Engineer: The target is a eukaryotic ADP-ribosylation factor, a small GTPase. The site spans a helix, neighbouring strands and loops.

Target sequence: MGNIFGNLLKSLIGKKEMRILMVGLDAAGKTTILYKLKLGEIVTTIPTIGFNVETVEYKNISFTVWDVGGQDKIRPLWRHYFQNTQGLIFVVDSNDRERGNEAREELMRMLAEDELRDAVLLVFANKQDLPNAMNAAEITDKLGLHSLRHRNWYIQATCATSGDGLYEGLDWLANQLKNKK

Starting minibinder: DKFEKRVDEIFEDIDNRFDKLVKKAEDKGVKFDDEKKRFYRSRYIHKNHKEIMKRVQALLEELQ

Predicted starting complex, target first:
């Protein structure tokens, strides 16, 4: 059985050097999504004071997974790690209504970074398999996505454990990155 | 702040090491446009990620 997600991103391989950053609060499902992509060898960090960073590099594509929120002290690392980012994936736990405002604040902080000024934004409204999860429209309102100006964005309902929605979201992202200069 | 300055110093070290590799390649006739150089710098940072995180962790422990 082939790696369907690897085939989706193959349209970007060999065209132009690409850097994709996947972020979100801890426990939103970023690591599960990274493993579902099956793009290459995962390079993990040594756990440090409450945060994790994982990377996958495959040919001209670099994926970096970064936890945001709760760790203001390590923000000086952002400008060094976020340079040359073409795509930003923000993963949200759709069932965590209590941290919705925190997720919105962290997303807006990231979008204000100069290094991410030109990145297209894909939001994964993850954990849609849970019975009380907010739907994509509720997440759109919670994150304030309609208020974004001059930002190319899309929201996709996902269940990372099953893989549902990941292909559709990544298809949108790949098409946007194919059209960027 | 003191932590941010120390983090910048770590990355200055990484940047200096990267610049030496670029200069060596340029001396051999390889040409880099600015966009390609920025991409390879990012890739170099990620290849050194384990070292960088160990240095950042040690710095956090020093300053706590």
């Amino acid at each position: 059985m082939g790696n369907i997600f690897g085939n989706l991103l193959k349209s970007l391989i060999g065209k132009k050097e690409m850097r994709i950053l996947m972020v979100g609060l801890d426990a939103a499902g970023k690591t599960t999504i990274l493993y579902k992509l099956k793009l290459g060898e995962i390079v993990t960090t040594i756990p440090t004071i409450g945060f994790n960073v994982e990377t996958v590099e495959y040919k001209n594509i670099s994926f970096t997974v970064w936890d945001v929120g709760g760790q203001d002290k390590i923000r000086p690392l952002w400008r060094h790690y976020f340079q040359n980012t073409q795509g930003l994936i923000f993963v949200v736990d759709s069932n965590d209504r209590e941290r919705g405002n925190e997720a919105r604040e962290e997303l807006m902080r990231m979008l204000a970074e100069d290094e991410l000024r030109d990145a297209v934004l894909l939001v994964f409204a993850n954990k849609q398999d849970l019975p009380n999860a907010m739907n994509a429209a509720e997440i759109t309102d919670k994150l304030g996505l309609h208020s974004l100006r001059h930002r190319n964005w899309y929201i996709q309902a996902t269940c990372a454990t099953s893989g549902d929605g990941l292909y559709e979201g990544l298809d949108w992202l790949a098409n946007q990155l194919k059209n960027k200069k | 702040d003191k932590f941010e300055k120390r983090v910048d110093e770590i990355f200055e070290d990484i940047d200096n090491r990267f610049d030496k590799l670029v200069k060596k390649a340029e001396d051999k006739g390889v040409k880099f446009d600015d966009e390609k150089k920025r991409f390879y710098r990012s890739r170099y940072i990620h290849k050194n990620h384990k070292e960088i995180m160990k240095r950042v962790q040690a710095l956090l422990e020093e300053l706590q």

Analyst: All structures and binding changes here are computed, not measured. Mutations are in the binder; residues with three-letter names are the target's unless marked otherwise.

Engineer: The first mutant takes lysine 36 to glutamate, serine 42 to arginine and arginine 43 to lysine. The original lysine has no stable contact; the serine and arginine hydrogen-bond to the Gln83 and Lys59 backbones respectively. Does binding improve, suffer or hold?

Analyst: It likely suffers. Arginine 42 gains hydrogen bonds, but binder His46 loses packing and glutamate 36 sits near Glu17, possibly repelling it.

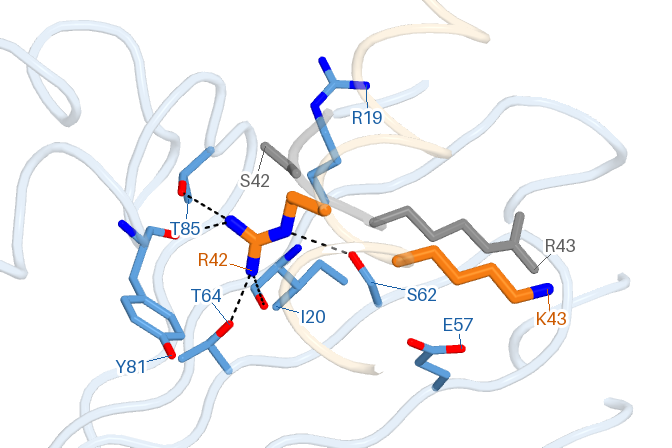
Serine 42 to arginine and arginine 43 to lysine near Arg19 and Glu57, with old side chains gray, new ones orange and target residues blue. In every panel, a dashed line is a polar contact in that particular model; the description keeps to bonds found in a majority of the models.

Engineer: Which way does binding move with phenylalanine 3 to lysine? The ring rests against Lys73 and Pro76.

Analyst: Downward, in the prediction. Lysine only grazes Lys73, so the ring's packing probably matters.

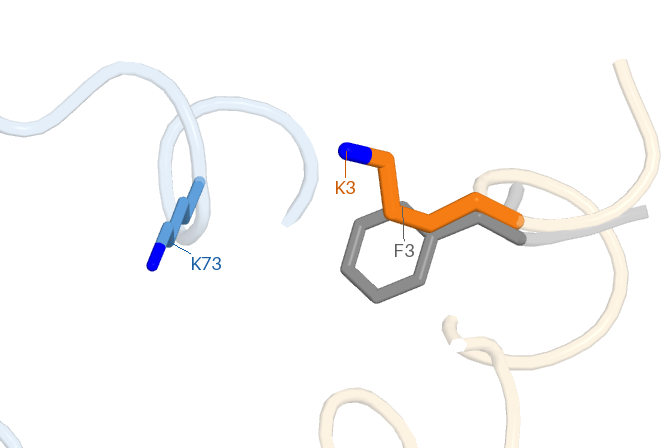
Phenylalanine 3 to lysine beside Lys73, with the old binder overlaid on the new pose.

Engineer: Would valine 7 to histidine, phenylalanine 39 to lysine and leucine 60 to methionine loosen the grip? Valine touches Pro76 and Leu77; phenylalanine, Glu17 and Met18; leucine, Ile49 and Lys73.

Analyst: Yes, the modelled grip loosens. Histidine keeps both partners and methionine keeps Ile49, but lysine loses the ring's packing, one plausible cause.

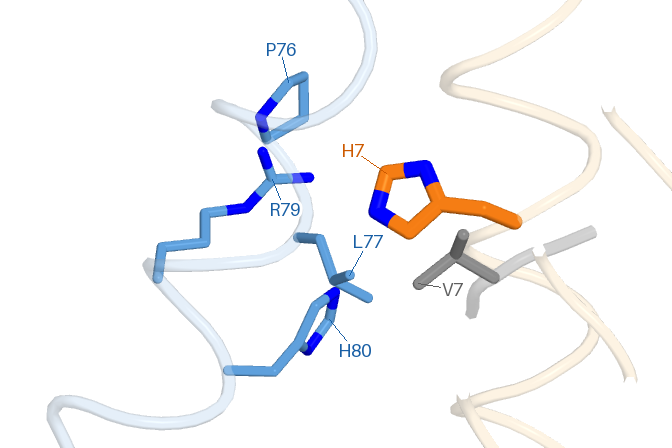
Valine 7 to histidine beside Pro76 and Leu77.

Engineer: Estimate the effect of glutamate 35 to leucine, arginine 43 to methionine and isoleucine 52 to leucine. The originals contact Lys16, Lys59 and Tyr81 respectively.

Analyst: Binding is likely much weaker. The Lys16 salt bridge and Lys59 hydrogen bond vanish, and packing on Tyr81 thins. Any of these could contribute.

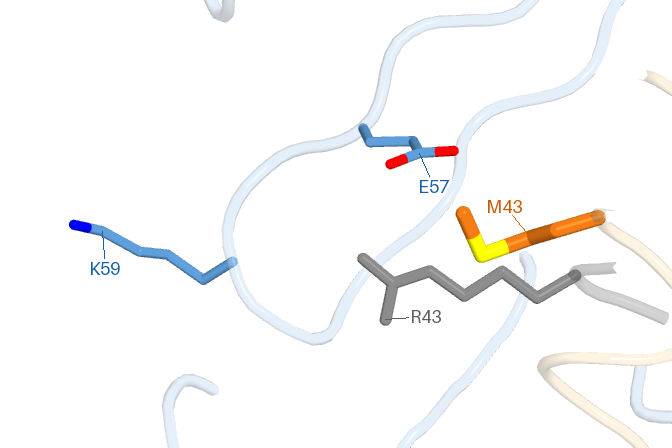
Arginine 43 to methionine near Glu57 and Lys59.

Engineer: What direction for serine 42 to glutamine alone, at the Gln83 backbone contact?

Analyst: Essentially no predicted change, so the start remains the running best. Glutamine adds hydrogen bonds to the His80 and Tyr81 backbones, perhaps offset by lost packing from binder His46.

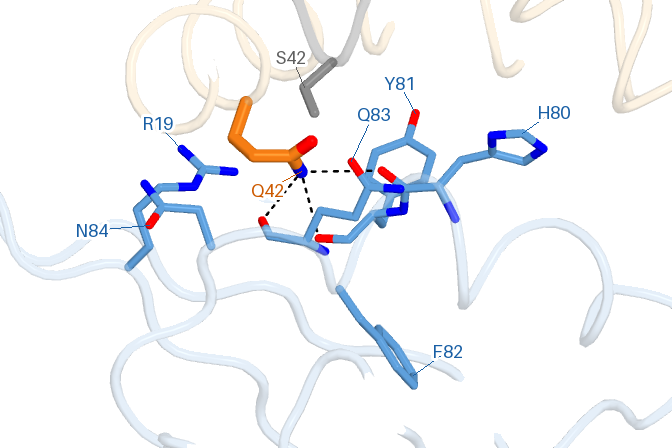
Serine 42 to glutamine among Arg19, His80, Tyr81 and Gln83.

Engineer: Would lysine 36 to arginine, at a position without a steady partner, cost grip?

Analyst: No, the predicted grip tightens, and this becomes the running best. Arginine only brushes Glu17, while packing elsewhere shifts both ways. Its longer reach toward that acid may help, though the contacts don't settle it.

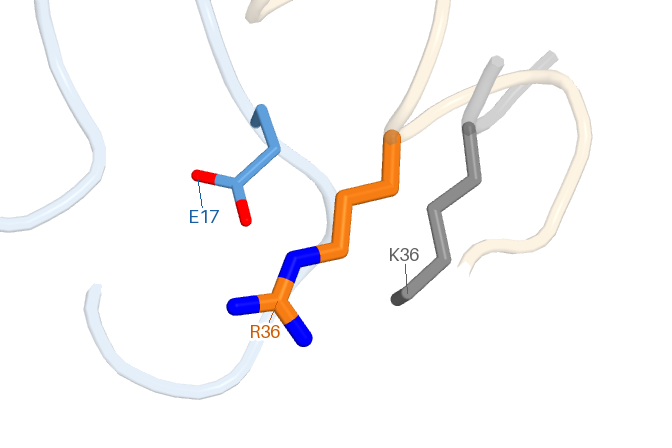
Lysine 36 to arginine beside Glu17.

Engineer: From there, does histidine 49 to glutamine help, hurt or change nothing? Histidine nestles among Thr45, Pro47, Phe51, Val53 and Tyr81, hydrogen-bonding to Tyr81 and the Phe51 backbone.

Analyst: It likely hurts. Glutamine retains only Thr45 and Tyr81, suggesting that the ring better combines filling this space with hydrogen bonding.

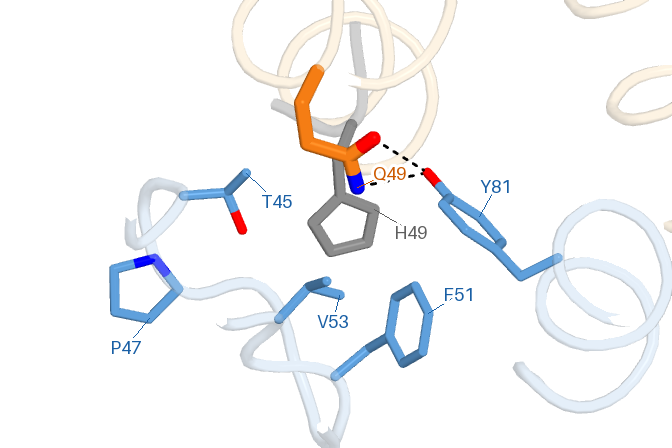
Histidine 49 to glutamine among Thr45, Phe51 and Tyr81.

Engineer: Where does methionine 53 to arginine send binding? Methionine lies against Pro47, Phe51 and Leu77.

Analyst: Sharply downward, as computed. Arginine keeps only Phe51, and its charge probably suits this greasy patch poorly.

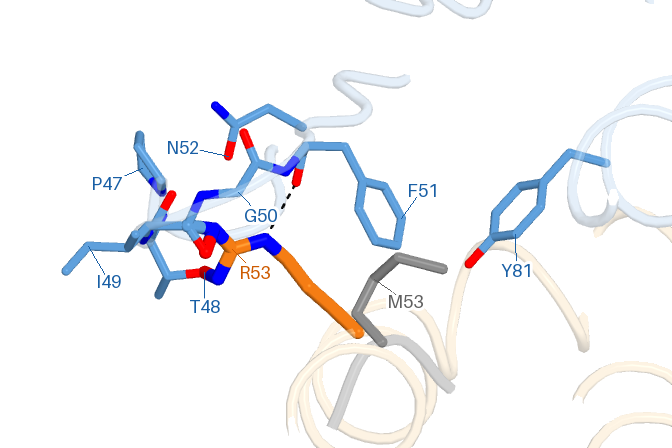
Methionine 53 to arginine near Pro47 and Phe51.

Engineer: Would histidine 49 to asparagine, isoleucine 52 to phenylalanine and glutamine 57 to valine weaken the hold? Histidine has the network just described, isoleucine skims Leu77 and Tyr81, and glutamine touches Ile49.

Analyst: Yes, the expected hold is far weaker. No reliable pose emerges, so contacts cannot explain why.

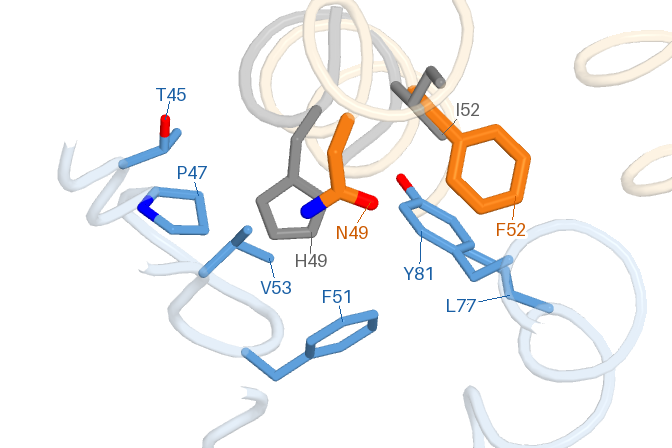
Histidine 49 to asparagine and isoleucine 52 to phenylalanine, overlaid on the earlier pose near Phe51, Leu77 and Tyr81.

Engineer: What is your estimate for isoleucine 45 to tyrosine? Isoleucine leans on Tyr81.

Analyst: Likely a large impairment. Tyrosine meets His80 instead, perhaps because it is too bulky for the original spot.

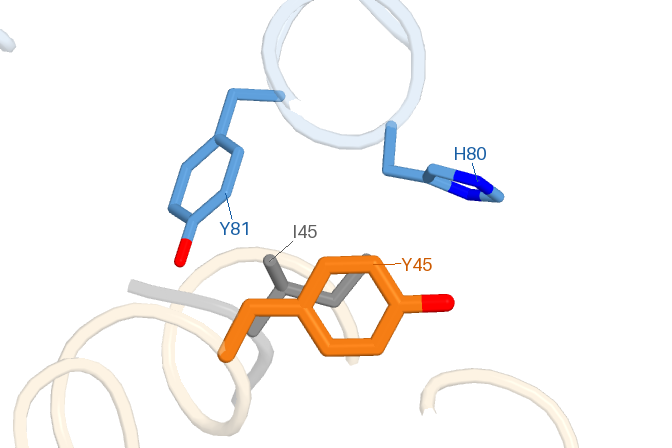
Isoleucine 45 to tyrosine beside His80 and Tyr81.

Engineer: Give the direction for phenylalanine 11 to glutamine, serine 42 to alanine and isoleucine 52 to valine. Phenylalanine covers His80 and Tyr81, serine contacts Arg19 and Gln83, and isoleucine skims Leu77 and Tyr81.

Analyst: Predicted binding falls steeply. Losing aromatic packing could matter, but the pose is too uncertain to say.

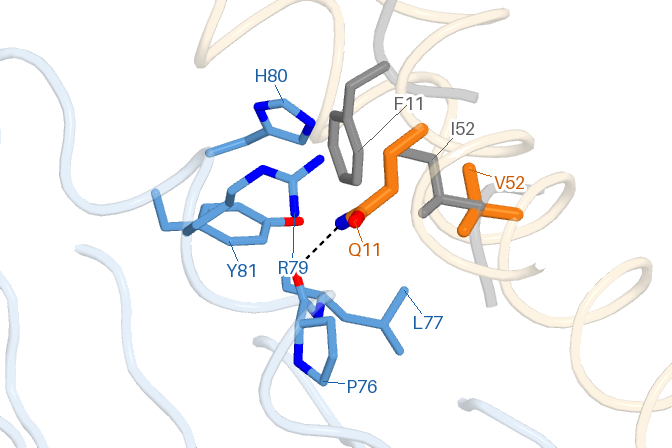
Phenylalanine 11 to glutamine and isoleucine 52 to valine near Leu77, His80 and Tyr81.

Engineer: Would grip slip with glutamate 4 to lysine? Glutamate touches Pro76 and forms a salt bridge with Arg79.

Analyst: Yes, it is predicted to slip. Lysine keeps Pro76 but puts positive charge beside Arg79, presumably turning attraction into repulsion.

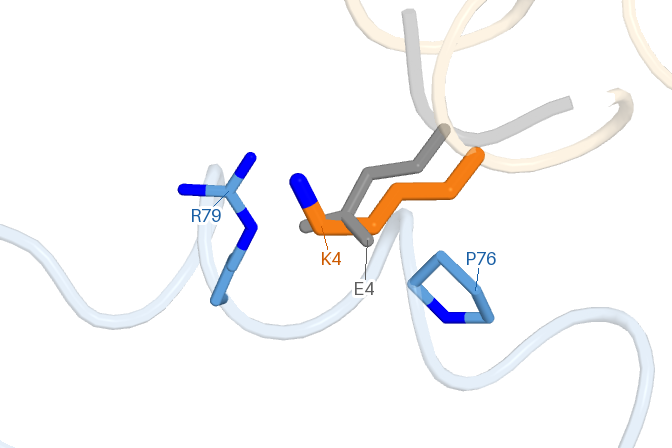
Glutamate 4 to lysine beside Pro76 and Arg79.

Engineer: Assess glutamate 35 to asparagine, histidine 46 to valine and glutamine 57 to glutamate. In the running best, glutamate just reaches Lys16, histidine hydrogen-bonds to Arg19 and touches Tyr81, and glutamine meets Ile49.

Analyst: Binding likely improves, and all three carry forward. Asparagine packs against Lys16 and hydrogen-bonds to Glu17, which binder Arg36 now also rests on. Valine makes only light contacts, and glutamate 57 keeps Ile49. A better fit around Glu17 is plausible, but no mutation is isolated.

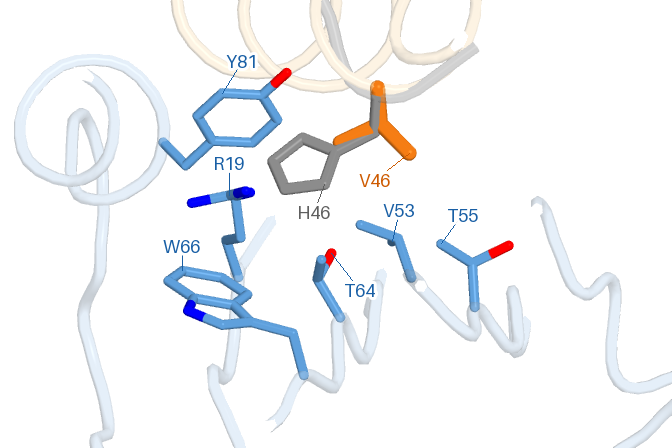
Histidine 46 to valine among Arg19, Thr55, Thr64 and Tyr81.

Engineer: Which direction for aspartate 8 to glutamine, phenylalanine 39 to tyrosine and histidine 49 to glutamate? Aspartate pairs with Arg79 and His80; phenylalanine touches Glu17, Met18 and Ser62; histidine retains its network around Phe51 and Tyr81.

Analyst: Far downward, by prediction, with no trustworthy pose. Giving up a salt bridge and the histidine ring may both contribute.

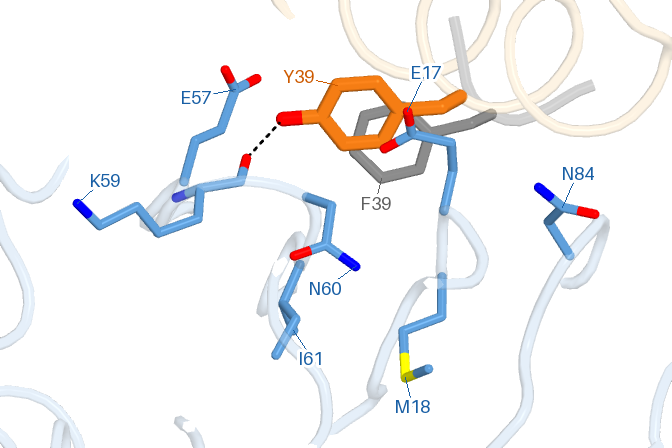
Phenylalanine 39 to tyrosine near Glu17 and Met18.

Engineer: Would phenylalanine 3 to tyrosine loosen the grip? The ring now lies on Pro76 and Leu77.

Analyst: No, the modelled grip is about the same, and the running best stands. Tyrosine swaps that packing for a hydrogen bond to the Lys73 backbone, apparently an even trade.

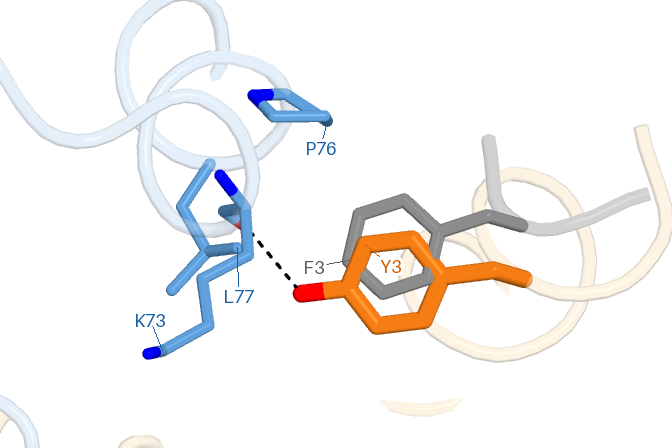
Phenylalanine 3 to tyrosine near Lys73, Pro76 and Leu77.

Engineer: Which design is best overall?

Analyst: The one combining lysine 36 to arginine, glutamate 35 to asparagine, histidine 46 to valine and glutamine 57 to glutamate. Its predicted binding is far better than the start's, with a confidently modelled interface.

Final sequence: DKFEKRVDEIFEDIDNRFDKLVKKAEDKGVKFDDNRKRFYRSRYIVKNHKEIMKRVEALLEELQ

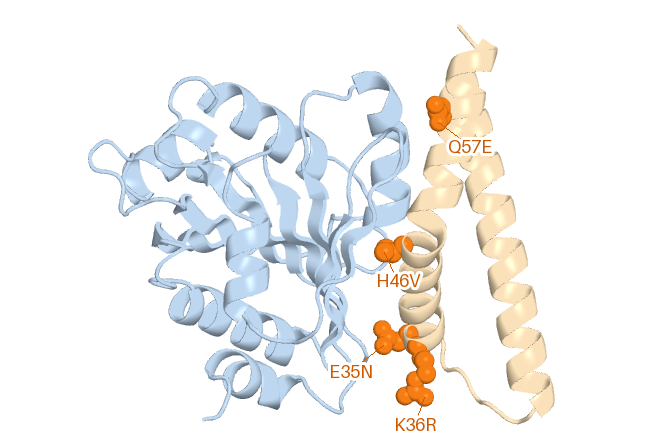
The final complex, with the target pale blue, the binder pale orange and mutated side chains as orange spheres.

Engineer: What does this target want from a binder?

Analyst: The predictions favor hydrophobic packing around Phe51, Leu77 and Tyr81, supplied by binder Phe11, Ile45 and Met53, with binder His49 adding a hydrogen-bonding ring. Around that core, they favor aromatics at binder positions 3 and probably 39, acids at 4 and 8 near Arg79, and binder Asn35 and Arg36 beside Glu17. They argue against positive charge at binder positions 3, 4 or 53, a bulky tyrosine at 45, and replacing the histidine at 49.